# Mutational analysis of a minibinder against a HEPN domain-containing protein

The starting design is an 82-residue minibinder that lays four strands across a largely helical surface of its target, a HEPN domain-containing protein from Campylobacterales. All structures and changes in binding described here come from computational assessment of predicted interfaces, not from measurement.

Target sequence: MSNLSAEWLKAAFSDIVVMDSIVGNDLITHMTAFHSQQCIEKSLKAILEYHGITIPRKHDILLINELVSEYILIADENMLDKINALYTDSRYPGDIGLLPYGKPTLKDAKEFYEFAQDIFNQVCTLLNIDPEEIKK

Starting design: MSEELKKKIEYAVENNGQLFLEFGDYELVLFFIKEFKILEVYNDFKESSTFYDYPEDATLEDVYEIVEEEIDELLELIEASQ

Predicted starting complex, target first:
């Protein structure tokens, strides 16, 4: 078992722990979206680490999904696109998002949270890593 | 800290905003939660967040100091990695 793959999944789980605390709060749905993206990114990077593939210094989860496509199938590509677009679009213009007017709905944030958890669990299964050992 | 960044922080604090501060290939992501007086700082190098609770009487200067310390930490991590 790759110790470094487990470290990526521990980092992804930290994003889940944050989302567990905030997902019901409609004032900060953008934080849920951010941590969903981070959870997915780190989960997919665990696959790259496991297979000894160079991990790009990128936050583009569509790119990373392409790199791992022979190992995992993420069926809801529209959800992946949405999360990736929210992450990239929130930086324009000039690093401050217009959060009161453009943040996700609470319903969307809950869907992002569930989607990210599903990917995390799929990767744990793929790499034969027990999620309960990650939580320790 | 530049006056431009201070203005961005002031705006973000009042509006539950977020800031992306880039330093080479790394970033800090700041989330301001006005209602709870919490600042989350996500450090891209560490792949983790630190949460700061600040008191009711905290000023913008207290917030600037937190952000400056986080910037300094990221810059030190980047320097050490070279």
């Amino acid at each position: 078992m790759s110790n470094l793959s487990a470290e990526w999944l521990k980092a992804a789980f930290s994003d889940i722990v944050v989302m567990d605390s905030i997902v019901g709060n409609d004032l900060i749905t953008h934080m849920t979206a951010f941590h969903s993206q981070q959870c997915i990114e780190k989960s997919l990077k665990a696959i790259l680490e496991y297979h000894g593939i160079t991990i790009p210094r990128k936050h583009d989860i569509l790119l990373i999904n392409e790199l791992v496509s022979e190992y995992i199938l993420i069926a809801d590509e529209n959800m992946l696109d949405k999360i990736n677009a929210l992450y990239t679009d929130s930086r324009y213009p000039g690093d401050i998002g217009l959060l009161p007017y453009g943040k996700p709905t609470l319903k969307d944030a809950k869907e992002f949270y569930e989607f990210a958890q599903d990917i995390f669990n799929q990767v744990c299964t793929l790499l034969n890593i027990d999620p309960e050992e990650i939580k320790k | 800290m530049s006056e431009e960044l201070k203005k961005k922080i002031e705006y973000a604090v009042e509006n539950n905003g977020q800031l992306f501060l880039e330093f080479g290939d790394y970033e800090l992501v700041l989330f301001f939660i006005k209602e709870f007086k919490i600042l989350e700082v996500y450090n891209d190098f560490k792949e983790s967040s630190t949460f700061y609770d600040y008191p009711e009487d905290a000023t913008l200067e207290d917030v600037y100091e937190i952000v400056e310390e986080e910037i300094d930490e990221l810059l030190e991590l980047i320097e050490a990695s070279q």

At the centre, binder F20, V29, F31, I33 and Y42 cover a patch that includes target I28, M31, F34 and S90. Around it, binder E22 and E27 form salt bridges with target R91, while binder E40 and D44 hydrogen-bond to target H35 and H59, respectively. Each mutant is built on and compared with the reference, the best design so far. Mutated positions always belong to the binder.

## 1. E35I + F36T + F51I

This mutant is predicted to weaken binding. Loop positions 35 and 36 largely withdraw from target L27 and N25, and I51 no longer rests on target V18 as phenylalanine did. New contacts with target D95 and G97 apparently do not compensate.

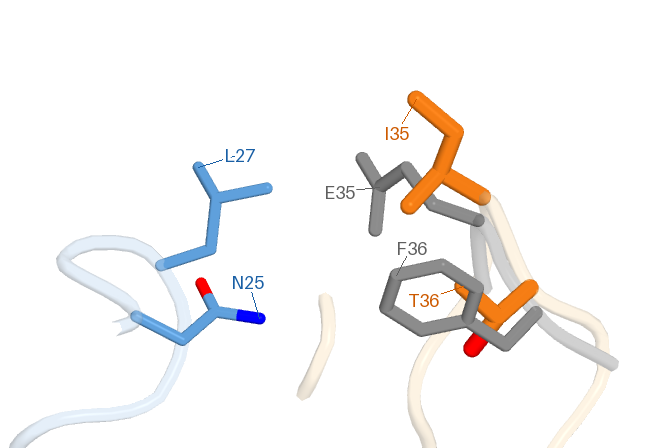
E35I + F36T beside target N25 and L27, with old side chains gray, new ones orange and target residues blue. Only one of the repeated predictions is pictured each time, with dashes for its possible hydrogen bonds; the description keeps to bonds found in a majority of the models.

## 2. V41I + V63I

V41I + V63I scores level with the reference. Each mutation adds one carbon, in strand 3 and helix 2 respectively, at a position with no lasting target contact before or after.

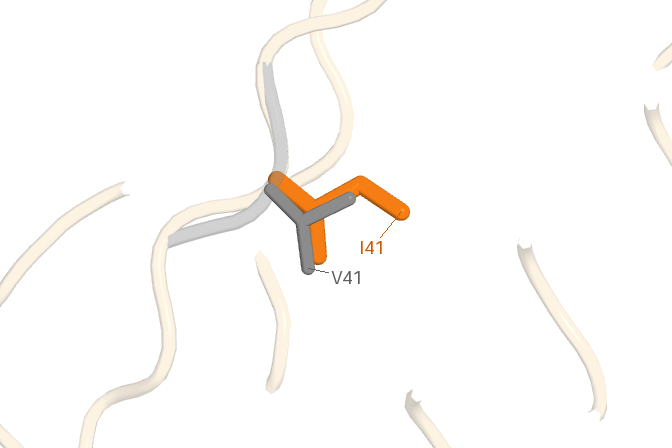
V41I, with no target residue close enough to draw.

## 3. F51W

F51W is predicted to leave binding about unchanged. The larger ring on strand 4 keeps target V18 and reaches target M31. That gain may be offset elsewhere, since binder Q18 loses its hydrogen bond to target S90 and binder E35 leaves target L27.

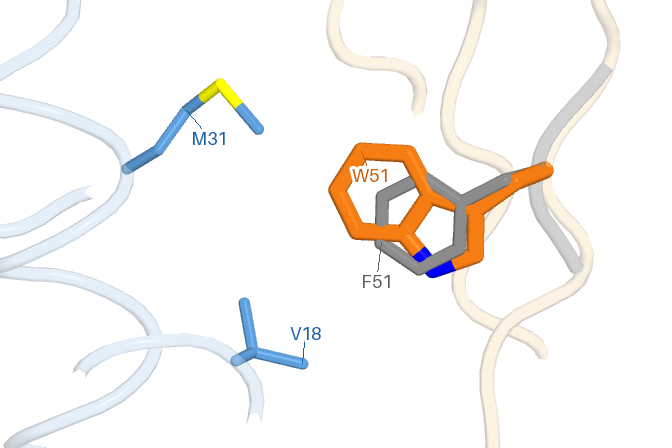
F51W with target V18 and M31.

## 4. Q18N + E47K

Together these mutations are expected neither to help nor to hurt. The shorter N18 gives up target H30 but hydrogen-bonds to the backbone of target S90. K47 stays against target W8 and K42 and adds A11, though its backbone hydrogen bond disappears, as does the bond from binder D44 to target H59.

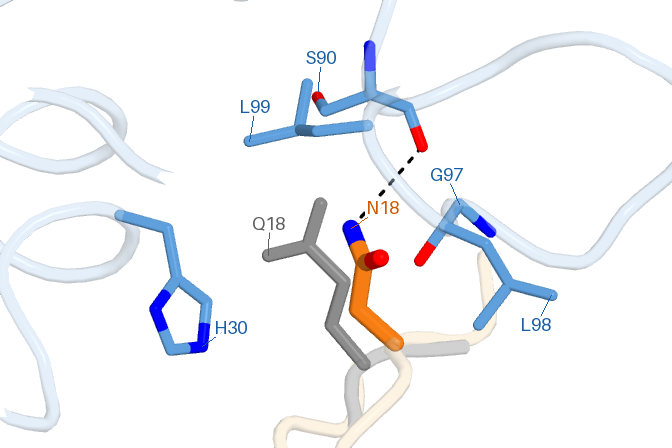
Q18N with target H30, S90, G97, L98 and L99.

## 5. F31H

F31H is predicted to stabilize the complex and becomes the reference. Histidine keeps the strand 2 contacts with target M31 and F34 but drops H30. A smaller, more polar ring may suit this border between hydrophobic and polar residues, although no new contact accounts for the gain.

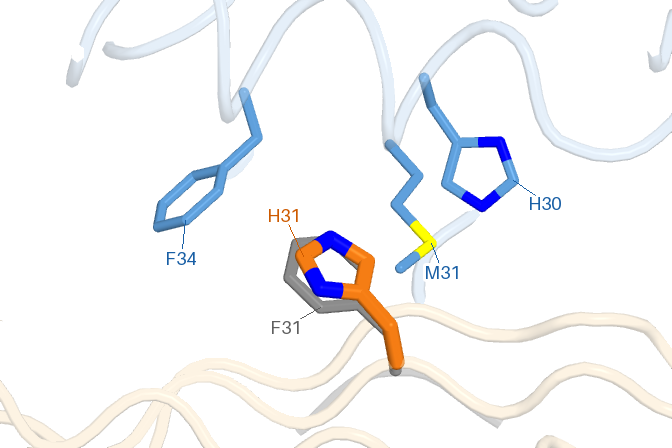
F31H with target H30, M31 and F34.

## 6. F20D + D25Y + F51L

The triple mutant is expected to be a much weaker binder, and no reliable binding mode emerges. In the reference, F20 lies against target F34, Y87, S90 and R91, so a small charged group plausibly suits it poorly. The changes near target R57 (position 25) and V18 (position 51) may also contribute.

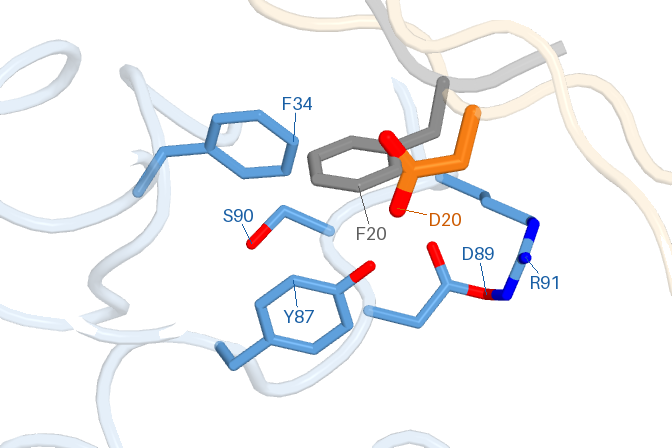
F20D with target F34, Y87, D89, S90 and R91.

## 7. E22W + E27W + D44Q

These mutations are predicted to destabilize the complex greatly. Both salt bridges to target R91 vanish: W22 finds no stable partner, and W27 lies against target F34 and H59. Q44 only grazes H59, where aspartate made a hydrogen bond. Two bulky rings may fit this polar edge badly, but the causes cannot be separated.

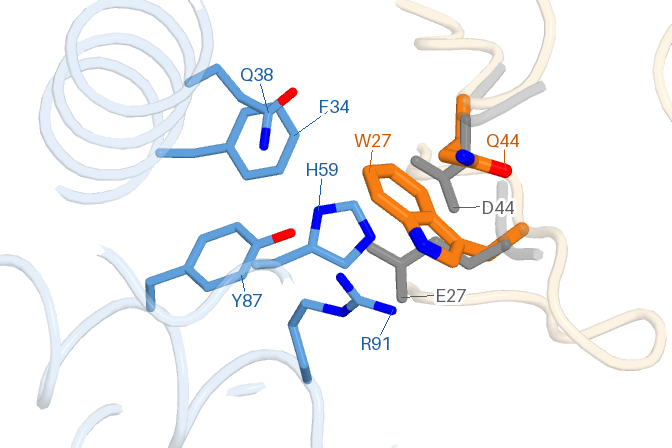
E27W + D44Q with target F34, Q38, H59, Y87 and R91.

## 8. E22Y + Y42W + E47F

This mutant scores far below the reference. Y22 trades the salt bridge with target R91 for packing and a bond to its backbone. W42 still covers target F34 and Q38 but, lacking the tyrosine hydroxyl, loses hydrogen bonds to target Q38 and K42. F47 retains target W8. The lost polar interactions are a likely cost.

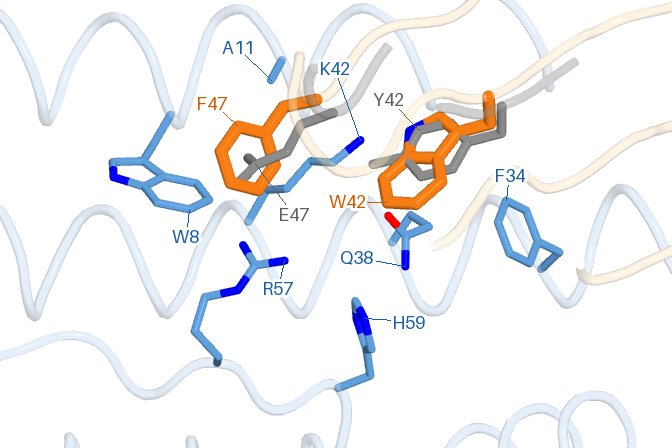
Y42W + E47F with target W8, A11, F34, Q38, K42, R57 and H59.

## 9. Y26Q + V29Q + S49Y

The combination is predicted to weaken binding severely, leaving its placement uncertain. Glutamines replace the strand 2 residues that rested on target R57 and F34, while tyrosine adds bulk near target H35. Either lost packing or crowding could be responsible.

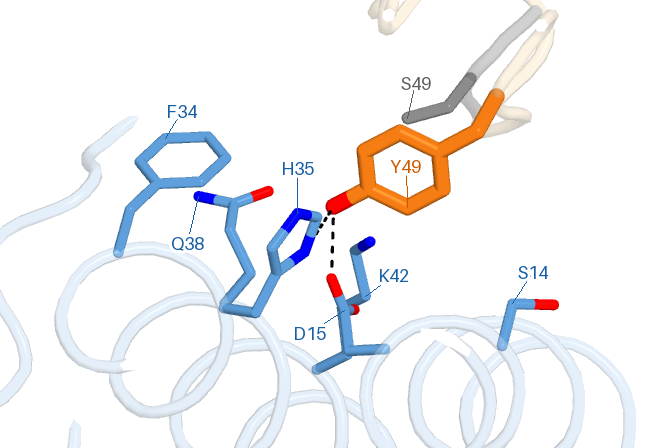
S49Y with target S14, D15, F34, H35, Q38 and K42.

## 10. N16G

N16G is expected to hurt greatly, and the binder cannot be docked with confidence. In the reference, this loop asparagine touches target I28 and hydrogen-bonds through its backbone to target H30. Glycine removes the side chain and may make the loop too flexible to hold that bond.

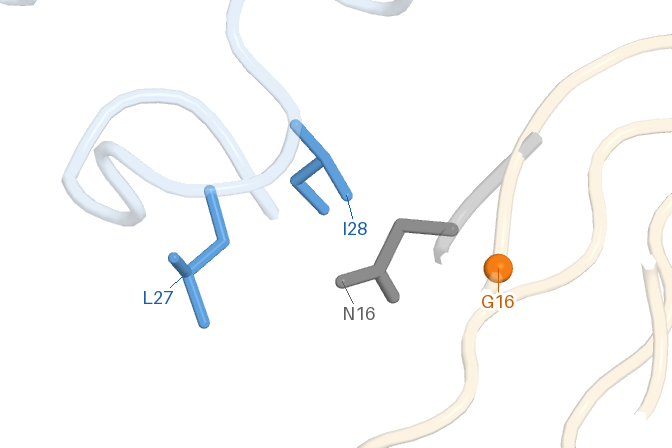
N16G with target L27 and I28.

## 11. N15S

N15S scores about the same as the reference. This loop asparagine only brushes target L98, so serine's lack of contact probably sacrifices little.

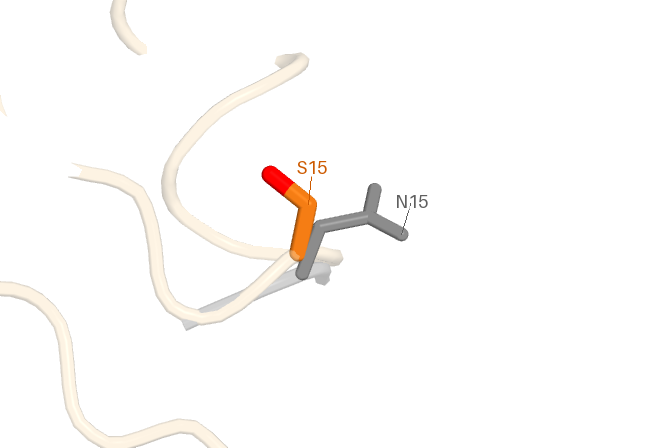
N15S, with no target residue within drawing range.

## 12. G17A + Y26D + Y54I

These changes are predicted to destabilize the complex. D26 replaces ring packing on target R57 with a salt bridge, A17 skims target I96 and L98, and position 54 remains outside the interface. Binder F20 also loses target F34, which may outweigh the new charge pair.

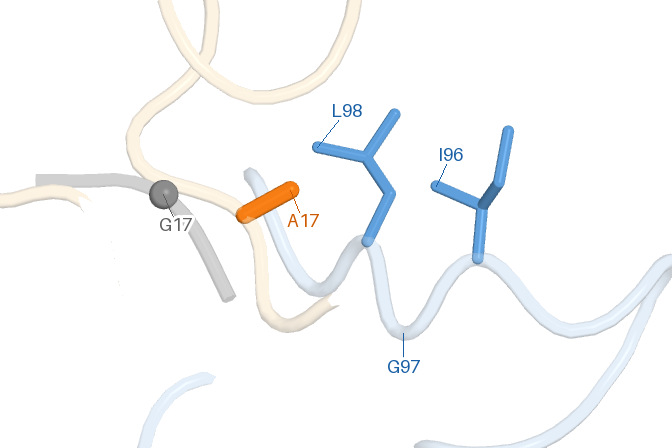
G17A with target I96, G97 and L98.

## 13. Y26N + E27F + E35V

This mutant is expected to be a far weaker binder. N26 loses target R57, and V35 loses a marginal contact with target N25. F27 lies against target H59 and R91 in place of glutamate's polar bonds to Y87 and R91. As in mutant 12, removing the Y26 ring may contribute.

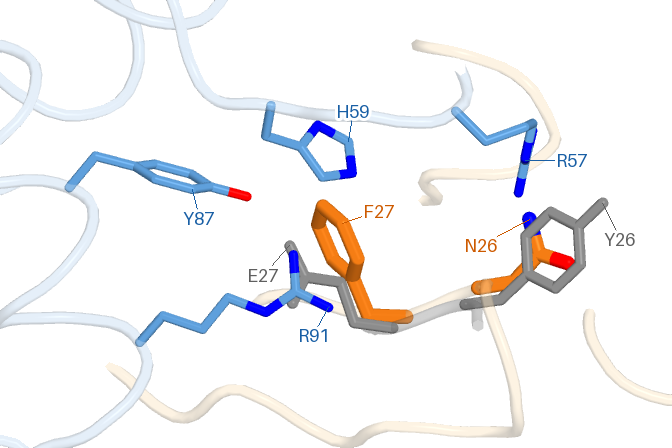
Y26N + E27F with target R57, H59, Y87 and R91.

## 14. D53E + V63I

D53E + V63I is predicted to strengthen binding, and both mutations are carried forward. Neither position, in strand 4 or helix 2, engages the target before or after, so contacts do not explain the result. V63I also appeared in the neutral mutant 2, which points tentatively to D53E, but that mutation is never examined alone.

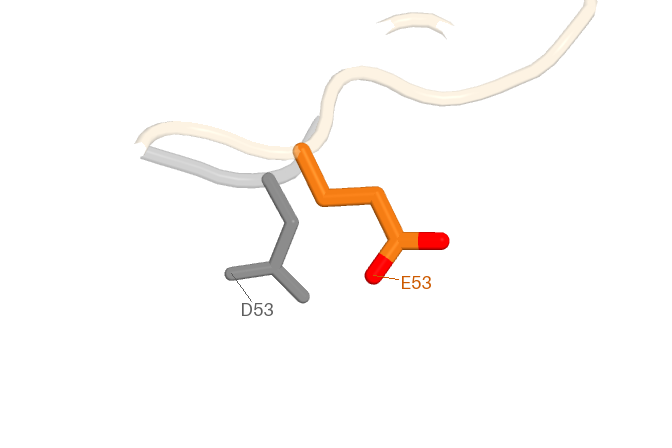
D53E, with no target residue near enough to show.

## 15. E27H + K37R + L77M

This mutant scores above the reference and replaces it. H27 leans on target H59, giving up glutamate's bonds to target Y87 and R91, which are evidently dispensable here. R37 and M77, like their predecessors, stay clear of the target. Binder E47 regains its backbone bond to target K42, despite approaching the like-charged target E41. No single mutation can be credited.

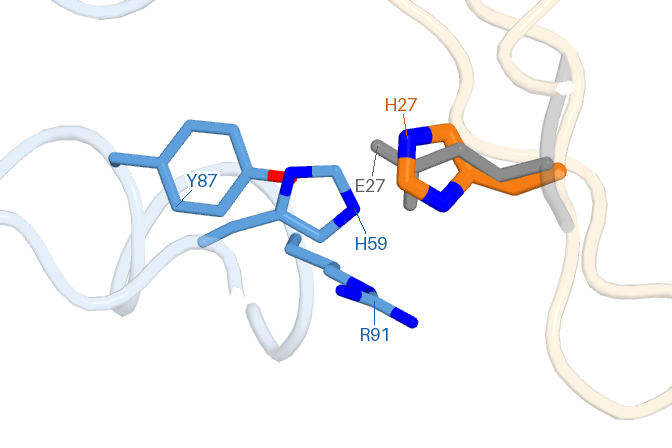
E27H with target H59, Y87 and R91.

## 16. N16L

N16L is predicted to weaken binding sharply. Leucine settles on target L98 instead of I28 and H30, and binder Y42 and E47 lose their bonds to target K42. A new salt bridge from binder K8 to target D95 does not make up the difference. With both glycine and leucine disfavored, asparagine appears to set the loop geometry that positions the binder.

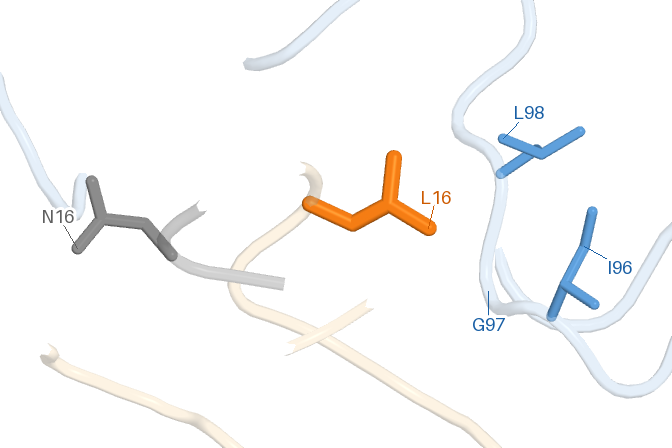
N16L with target I96, G97 and L98, the old binder laid onto the new pose.

## 17. Y11Q + N15Q + D44Q

These mutations are expected to hurt substantially. On helix 1, Q11 abandons the hydrophobic contact that tyrosine made with target L98 and L99. Neutral Q44 keeps a hydrogen bond to target H59 but loses the salt bridge that aspartate has by now formed with target R57. Q15 remains peripheral, so the other two are likelier causes.

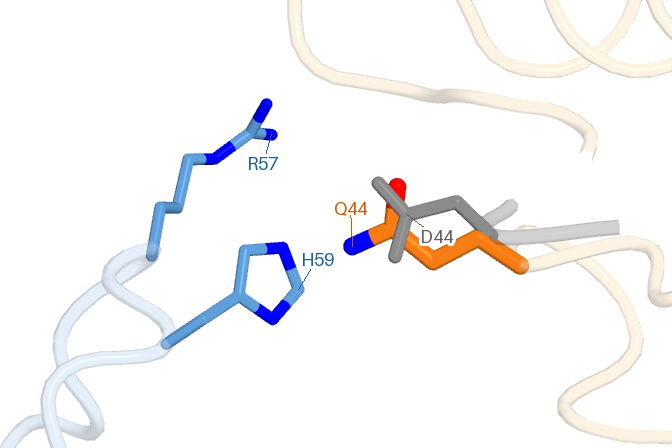
D44Q with target R57 and H59.

## 18. N15F + V29T + E40K

The mutant scores far below the reference, with no dependable pose. T29 brings a hydroxyl to the hydrophobic contact with target F34, and F15 enlarges a peripheral residue. K40 reverses the charge of a strand 3 residue that lay on target M31 and hydrogen-bonded to target H35.

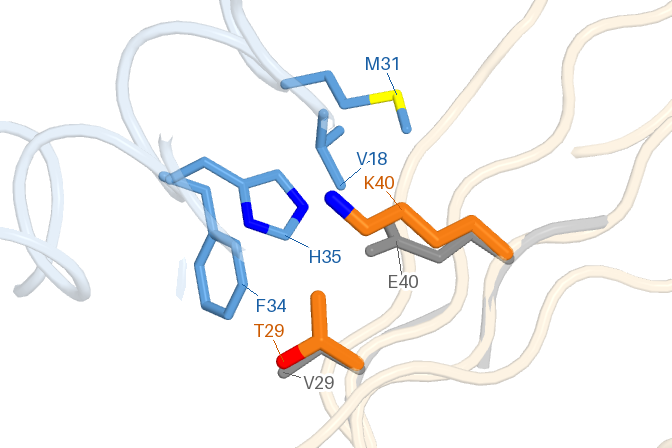
V29T + E40K with target V18, M31, F34 and H35, the mutant laid onto the earlier design's pose.

## 19. E40K + F51Q

This pair is predicted to destabilize the complex severely, again without a credible pose. Lysine cannot accept a hydrogen bond from target H35 as glutamate can, and polar Q51 replaces the ring on target V18. The recurrence of E40K casts suspicion on it without isolating its effect.

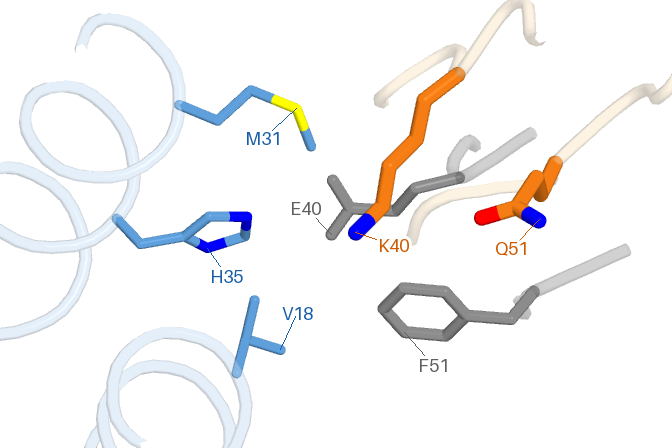
E40K + F51Q with target V18, M31 and H35.

## The best design and what the target favors

The best design, mutant 15, carries E27H + F31H + K37R + D53E + V63I + L77M. It has a confidently modelled interface and is expected to be a much stronger binder than the starting design.

Final sequence: MSEELKKKIEYAVENNGQLFLEFGDYHLVLHFIKEFRILEVYNDFKESSTFYEYPEDATLEDIYEIVEEEIDELLEMIEASQ

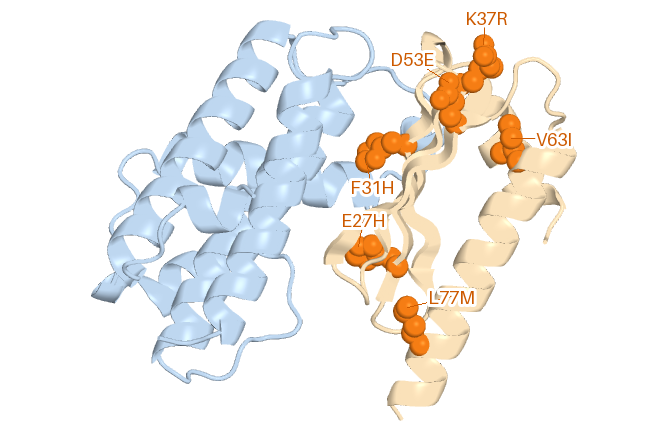
The whole final complex, with the target pale blue, the binder pale orange and side chains that differ from the start as orange spheres.

The predictions favor a hydrophobic centre, with binder F20, V29 and Y42 around target F34 and binder I33 against target I28 and M31. Aromatic rings at binder positions 11, 26 and 51 cover target L98/L99, R57 and V18, respectively. Single mutations give the firmest guidance: asparagine at 16, histidine over phenylalanine at 31, and tolerance for tryptophan at 51 and serine at 15.

At the polar rim, the favored design keeps acidic binder residues at 22, 40 and 44, facing target R91, H35 and R57/H59, and the Y42 hydroxyl for target Q38 and K42. Histidine is accommodated at binder position 27. On the less certain evidence of combined mutations, the predictions disfavor polar replacements at the hydrophobic contacts, large hydrophobic rings at 22 or 27, and a positive charge at 40.